# Minibinder variants against a Caulobacter GAF domain-containing protein

Target, a GAF domain-containing protein from Caulobacter: MFIAQIYPARDVARVAALRRLEILDTPPTVEFDQIAWSAKTLFETSAAFVSFVDEDRQWFKARAGADMVETDRSASFCSHCIAYRNPLWIEDARDDPRVFDNPFVTGAPFIRFYAGAPIRDVDGWLLGTVCVIDTQPRAHDLRLETGLIALAGMASALLGG

Starting minibinder: SESQRKNAIVAMMIGDMKILLALGQILLQERKNDLARDRKAGNVKEARRVAGLVTNYKALVRLTKRILRQLKAEQARRRAAAEATGEPQ

All structures here are models, and every effect on binding is a computed estimate that no experiment has tested.

## 1. Leu20Ile and Tyr57Asp

With Leu20Ile in its first helix and Tyr57Asp in its second, the variant is a much poorer predicted binder than the starting design, which remains the incumbent. Ile20 keeps leucine's contacts with target Ala150 and Leu151 and adds Met154. Tyr57 lies against target Thr41 and hydrogen-bonds to its backbone, whereas the short Asp57 makes no lasting contact, so losing the ring is the likelier cost.

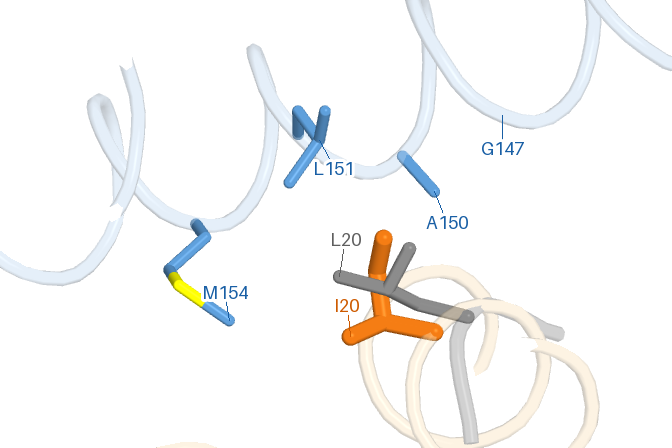
Leu20Ile beside target Ala150, Leu151 and Met154, with the old side chain gray, the new one orange and target residues blue. The close-ups each come from a single predicted structure, whose polar contacts are dashed; the text follows the consensus of the predictions, so the two can differ.

## 2. Asn56Ser and Leu60Ser

Asn56Ser and Leu60Ser, both in the second helix, give a much poorer predicted binder. In the incumbent, Asn56 hydrogen-bonds to target Thr41 and Leu60 rests on target Ser38. The variant cannot be placed reliably on the target, perhaps because two small polar side chains leave this helix too little contact surface.

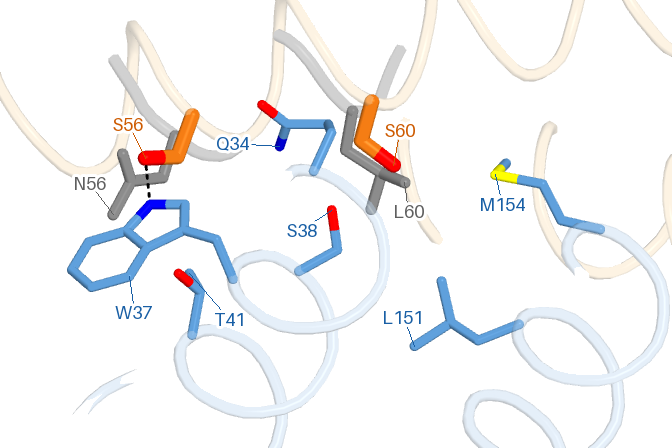
Asn56Ser and Leu60Ser near target Trp37, Ser38 and Thr41.

## 3. Leu53Glu and Leu60Ala

The variant carrying Leu53Glu and Leu60Ala is also a far poorer predicted binder, again without a dependable pose. Leu53 only grazes target Thr41 and Glu44, but a glutamate there could repel Glu44. Shrinking Leu60 is common to this variant and the previous one, suggesting that the position needs bulk.

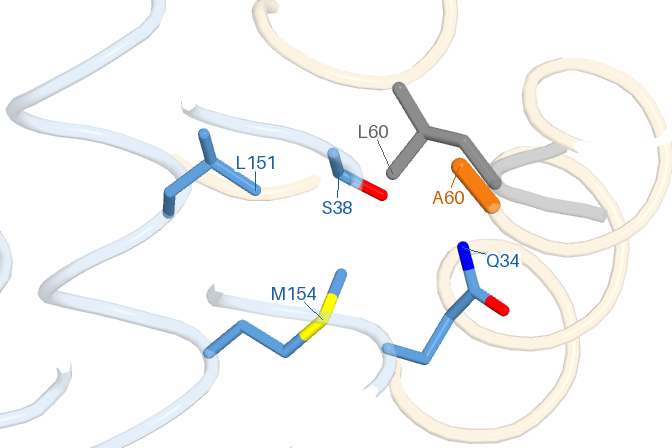
Leu60Ala with target Gln34, Ser38, Leu151 and Met154.

## 4. Gly24Ala and Ile26Glu

Two first-helix edits, Gly24Ala and Ile26Glu, make a better predicted binder, and both carry forward in the new incumbent. Ile26 has no steady partner, while Glu26 forms a salt bridge with target Arg143. Position 24 makes no stable contact either way, though alanine may steady the helix. The pose shifts, bringing binder Leu20 against target Leu42, and binder Arg31 replaces Arg49 as the partner of target Glu44. Neither edit can be credited alone.

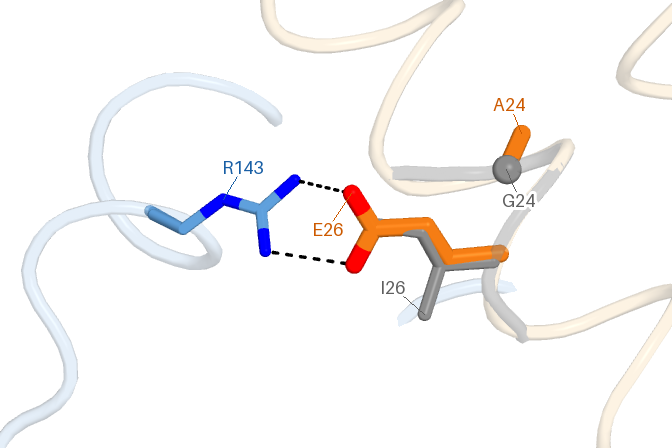
Gly24Ala and Ile26Glu with target Arg143.

## 5. Leu20Met and Leu23Ile

Combining Leu20Met with Leu23Ile yields a much poorer predicted binder than the new incumbent. Met20 retains target Ala150 and Leu151 but gives up Leu42 and Gly147. Ile23 trades target Leu42, Arg143 and Leu144 for Thr146. Both side chains remain hydrophobic, so shape probably matters in this groove between two target helices.

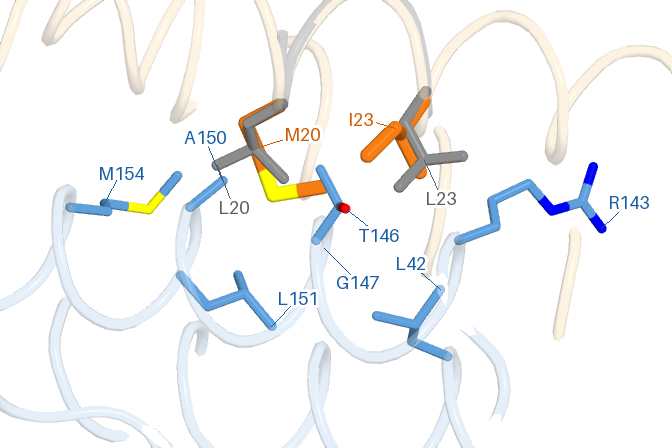
Leu20Met and Leu23Ile among target Leu42, Arg143, Thr146, Ala150 and Leu151.

## 6. Glu26Lys and Arg66Gln

Glu26Lys together with Arg66Gln produces a far poorer predicted binder. Lys26 puts a positive charge beside target Arg143, turning a salt bridge into likely repulsion. Arg66, in the second helix, has only a marginal contact with target Gln34 to lose, so the charge reversal is the more plausible cause.

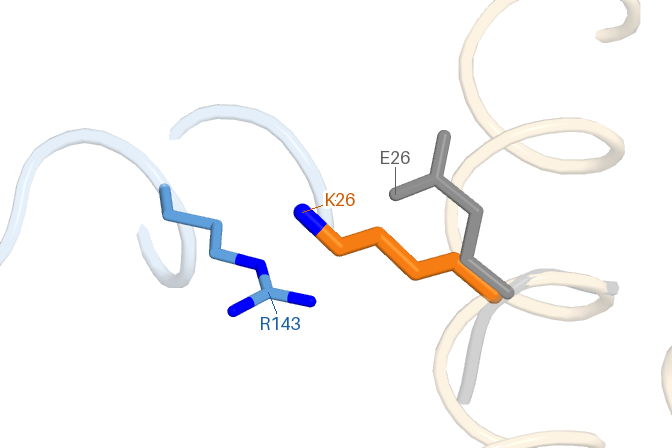
Glu26Lys next to target Arg143.

## 7. Ile19Leu and Tyr57Glu

The Ile19Leu, Tyr57Glu variant is a much poorer predicted binder. Leu19 loosens the first helix's contact with target Thr146. Tyr57 lies against and hydrogen-bonds to both target Thr41 and Glu44, but Glu57 merely brushes Thr41, and the pose moves. As with aspartate, an acid seems a poor substitute for the ring near Glu44.

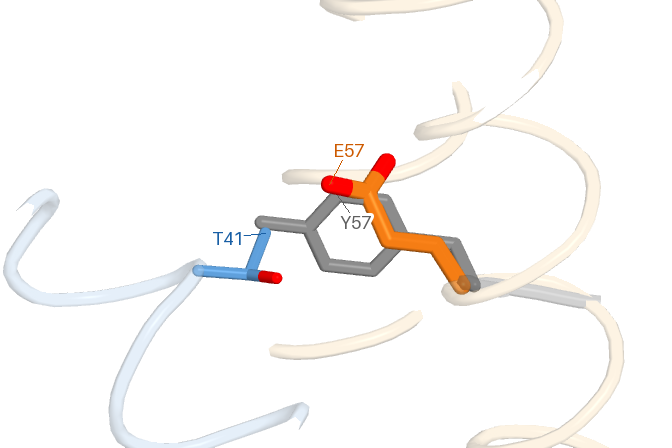
Tyr57Glu beside target Thr41.

## 8. Leu27Ile and Leu60His

Leu27Ile and Leu60His leave an equally good predicted binder, or nearly so, and the incumbent stays. Position 27 touches the target only lightly with either side chain. His60 preserves leucine's contacts with target Ser38 and Leu42, reaches Trp37 and Thr41, and hydrogen-bonds to Ser38. A partly polar ring can apparently fill this site, though the added contacts bring no net gain.

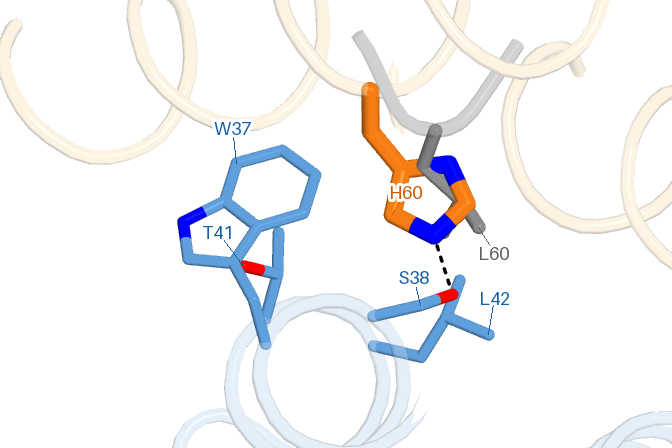
Leu60His against target Trp37, Ser38, Thr41 and Leu42.

## 9. Leu20Met and Leu60Met

With Leu20Met and Leu60Met, the design is a poorer predicted binder. Both leucines touch target Leu42 and neither methionine does, although their other contacts survive. The pose shifts and the salt bridge from binder Arg31 to target Glu44 is lost, with Arg49 taking over. Flexible, unbranched chains may hold the two helices less precisely.

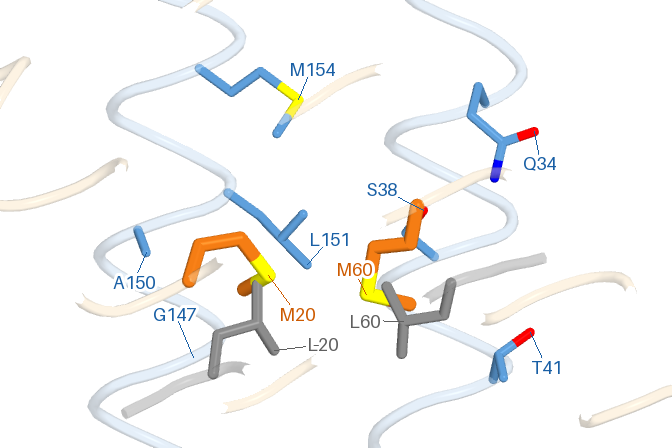
Leu20Met and Leu60Met with target Ser38, Gly147, Ala150 and Leu151.

## 10. Leu23Arg and Arg31Met

A much poorer predicted binder results from Leu23Arg and Arg31Met. Arg23 loses target Leu42 and Leu144 and brings its charge close to target Arg143. Met31 cannot replace the salt bridge to target Glu44. In the altered pose, binder Glu26 also parts from Arg143, so the edits plausibly disrupt both charge pairs.

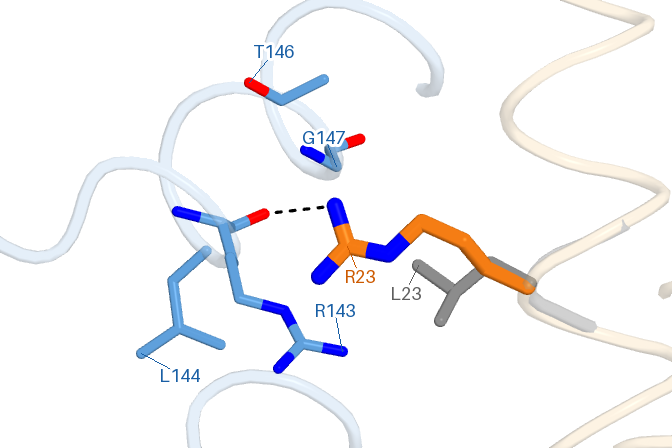
Leu23Arg near target Arg143, Leu144, Thr146 and Gly147.

## 11. Leu23Pro and Ile67Ala

Leu23Pro with Ile67Ala is about as good a predicted binder as the incumbent, which is retained. Pro23 still touches target Leu42 and Arg143. Ala67, in the second helix, drops the contact with target Met154, which binder Leu20 picks up. Proline usually strains a helix, so its apparent tolerance deserves caution.

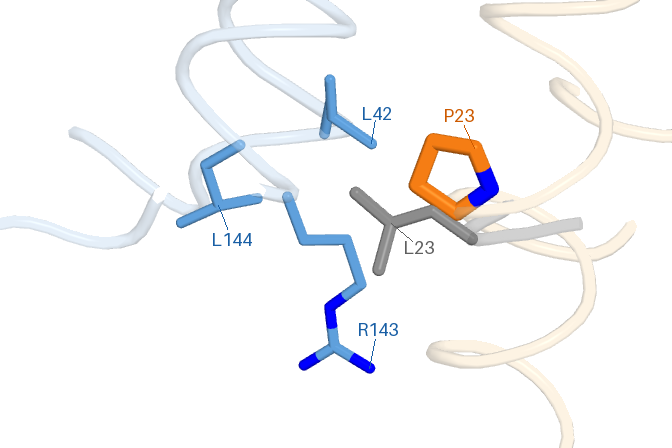
Leu23Pro with target Leu42, Arg143 and Leu144.

## 12. Arg31Lys and Leu60Gln

Arg31Lys plus Leu60Gln makes a far poorer predicted binder. Lys31 keeps the positive charge but not the salt bridge to target Glu44. Gln60 hydrogen-bonds to target Ser38 but loses Leu42, and the pose changes. His60 makes a hydrogen bond to Ser38 while keeping Leu42, hinting that the nonpolar contact matters more.

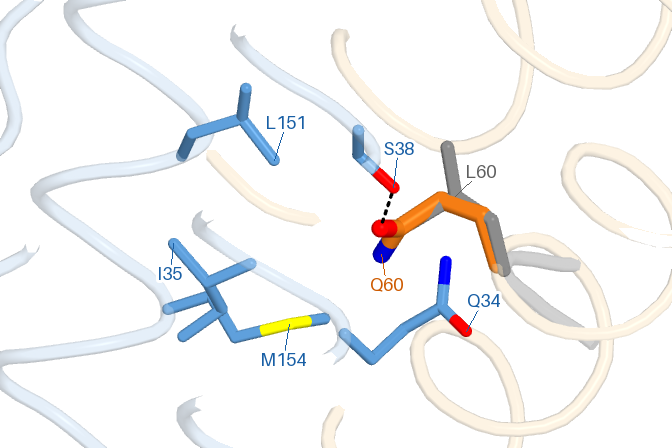
Leu60Gln near target Gln34, Ile35 and Ser38.

## 13. Leu20Asp and Ala22Gln

The first-helix pair Leu20Asp and Ala22Gln gives a much poorer predicted binder with no reliable placement. Leu20 sits among target Leu42, Gly147, Ala150 and Leu151, where burying a carboxylate should be costly. Ala22 only skims target Arg143 and seems the less likely source of the loss.

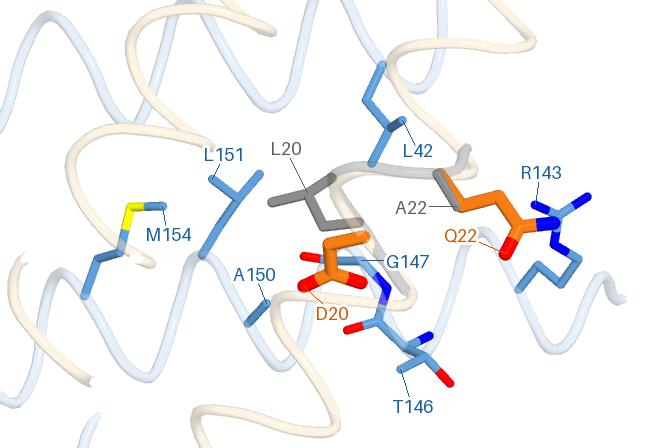
Leu20Asp and Ala22Gln with target Leu42, Arg143, Gly147, Ala150 and Leu151.

## 14. Asp16Phe and Asn56Asp

Asp16Phe and Asn56Asp create a better predicted binder, which becomes the incumbent. In the first helix, Asp16 touches only target Ala150, while Phe16 spreads over Ala150, Gly153 and Met154; binder Met13 also gains target Leu158. Asp56 has a weaker hold on target Thr41 than asparagine, and binder Tyr57 loses that residue. The ring covering a nonpolar patch probably drives the gain, though it is not tested alone.

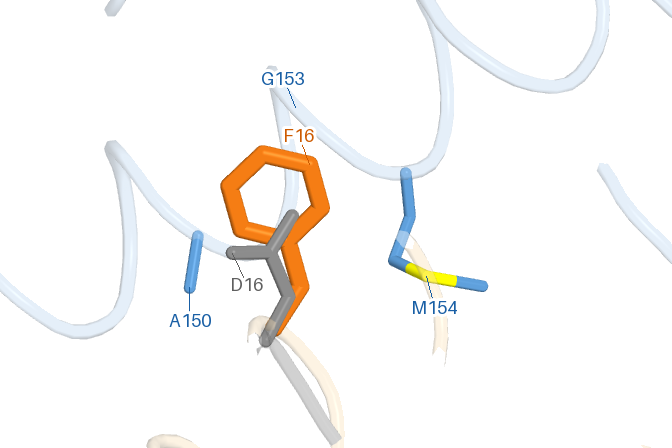
Asp16Phe over target Ala150, Gly153 and Met154.

## 15. Leu23Phe and Glu26Arg

Against this incumbent, Leu23Phe with Glu26Arg is a much poorer predicted binder, and its pose is uncertain. Leu23 fits against target Leu42 and Arg143, where phenylalanine may be too large. Arg26 replaces the salt-bridging acid with a charge likely to repel Arg143.

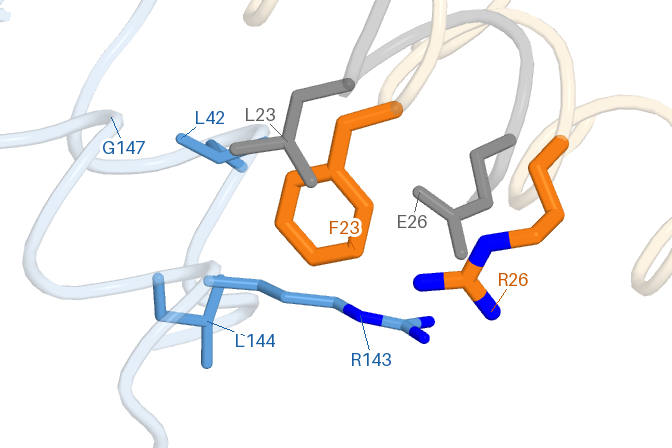
Leu23Phe and Glu26Arg near target Leu42, Arg143, Leu144 and Gly147.

## 16. Leu23Lys and Glu26Gln

Leu23Lys and Glu26Gln likewise give a far poorer predicted binder that finds no trustworthy pose. Lysine introduces a positive charge where leucine meets target Leu42 and Arg143, and glutamine removes the acid that might offset it. This fits the earlier result with arginine at position 23.

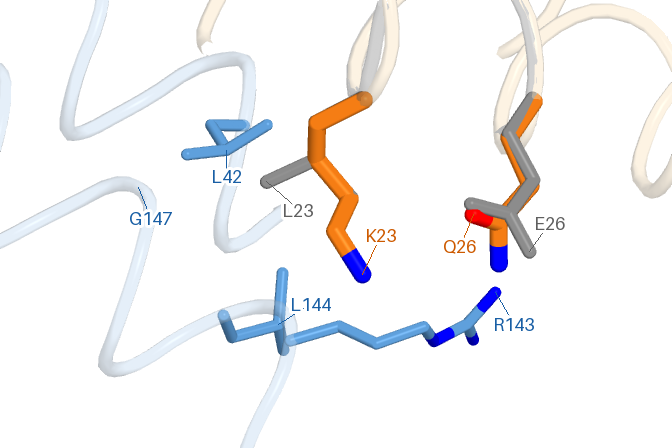
Leu23Lys and Glu26Gln with target Leu42, Arg143, Leu144 and Gly147.

## 17. Leu20Phe and Glu26Val

With Leu20Phe and Glu26Val, the variant is a comparable predicted binder, and the incumbent stands. Phe20 keeps target Gly147 and Leu151, loses Ala150 and reaches across to Ser38 and Leu42. Val26 gives up the salt bridge and hardly meets target Arg143. Either the ring compensates, or that bridge matters less than it appears.

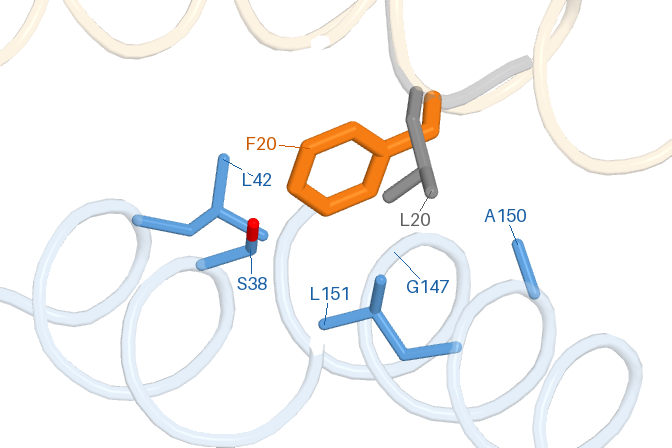
Leu20Phe among target Ser38, Leu42, Gly147, Ala150 and Leu151.

## 18. Met13Ile and Glu26Tyr

Met13Ile paired with Glu26Tyr is a much poorer predicted binder. In the first helix, Met13 spans target Met154, Ala157 and Leu158, while the shorter Ile13 reaches only Ala157. Tyr26 loses the salt bridge to target Arg143. Since the Val26 variant withstands that loss, reduced reach at position 13 may contribute, though Phe20 is absent here.

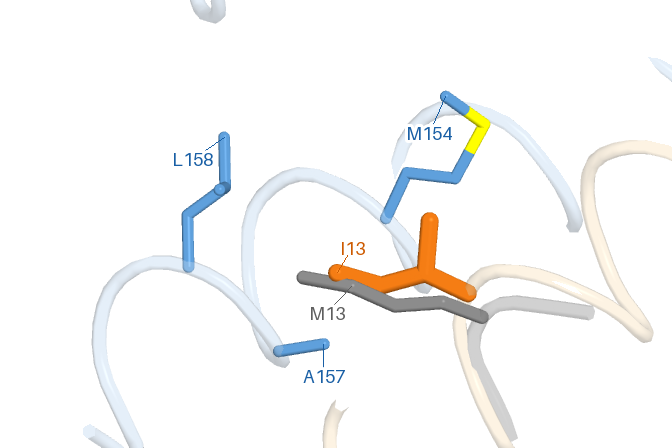
Met13Ile beside target Met154, Ala157 and Leu158.

## The final design and what the target favors

The best design is variant 14, carrying Asp16Phe, Gly24Ala, Ile26Glu and Asn56Asp. It is a far better predicted binder than the start, with a confidently modeled interface.

Final sequence: SESQRKNAIVAMMIGFMKILLALAQELLQERKNDLARDRKAGNVKEARRVAGLVTDYKALVRLTKRILRQLKAEQARRRAAAEATGEPQ

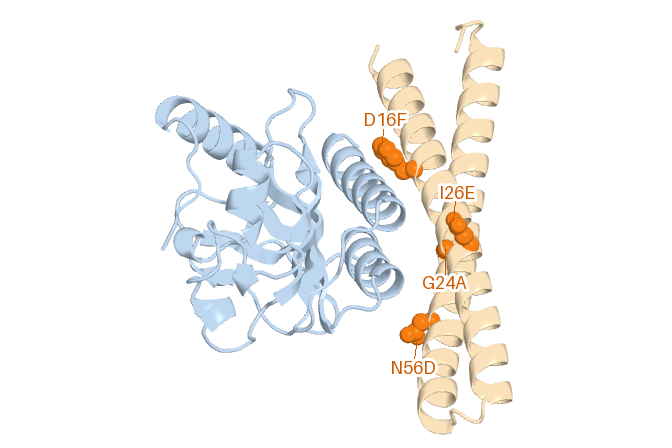
The final complex, with the target pale blue, the binder pale orange and side chains that differ from the start as orange spheres.

The predictions favor a hydrophobic face on the binder's first helix, laid along the target helix from Gly147 to Leu158. That means a long side chain such as methionine at 13, phenylalanine at 16, and leucine or possibly phenylalanine at 20. Leu23 meets target Leu42 and Arg143. On the second helix, they favor leucine or histidine at 60, covering target Trp37 to Leu42, and tyrosine at 57, hydrogen-bonding to target Glu44 and the Leu42 backbone.

Complementary charges complete the modeled interface: binder Glu26 and Glu30 pair with target Arg143, and binder Arg31 with target Glu44, although the Glu26 bridge can be spared alongside Phe20. The predictions disfavor positive charge at 23 or 26, acids at 20 or 57, small residues at 60, and replacing Arg31. Even conservative swaps at 13, 20 and 23 appear in poorer predicted binders. Because every variant pairs two edits, these preferences for single positions remain inferences.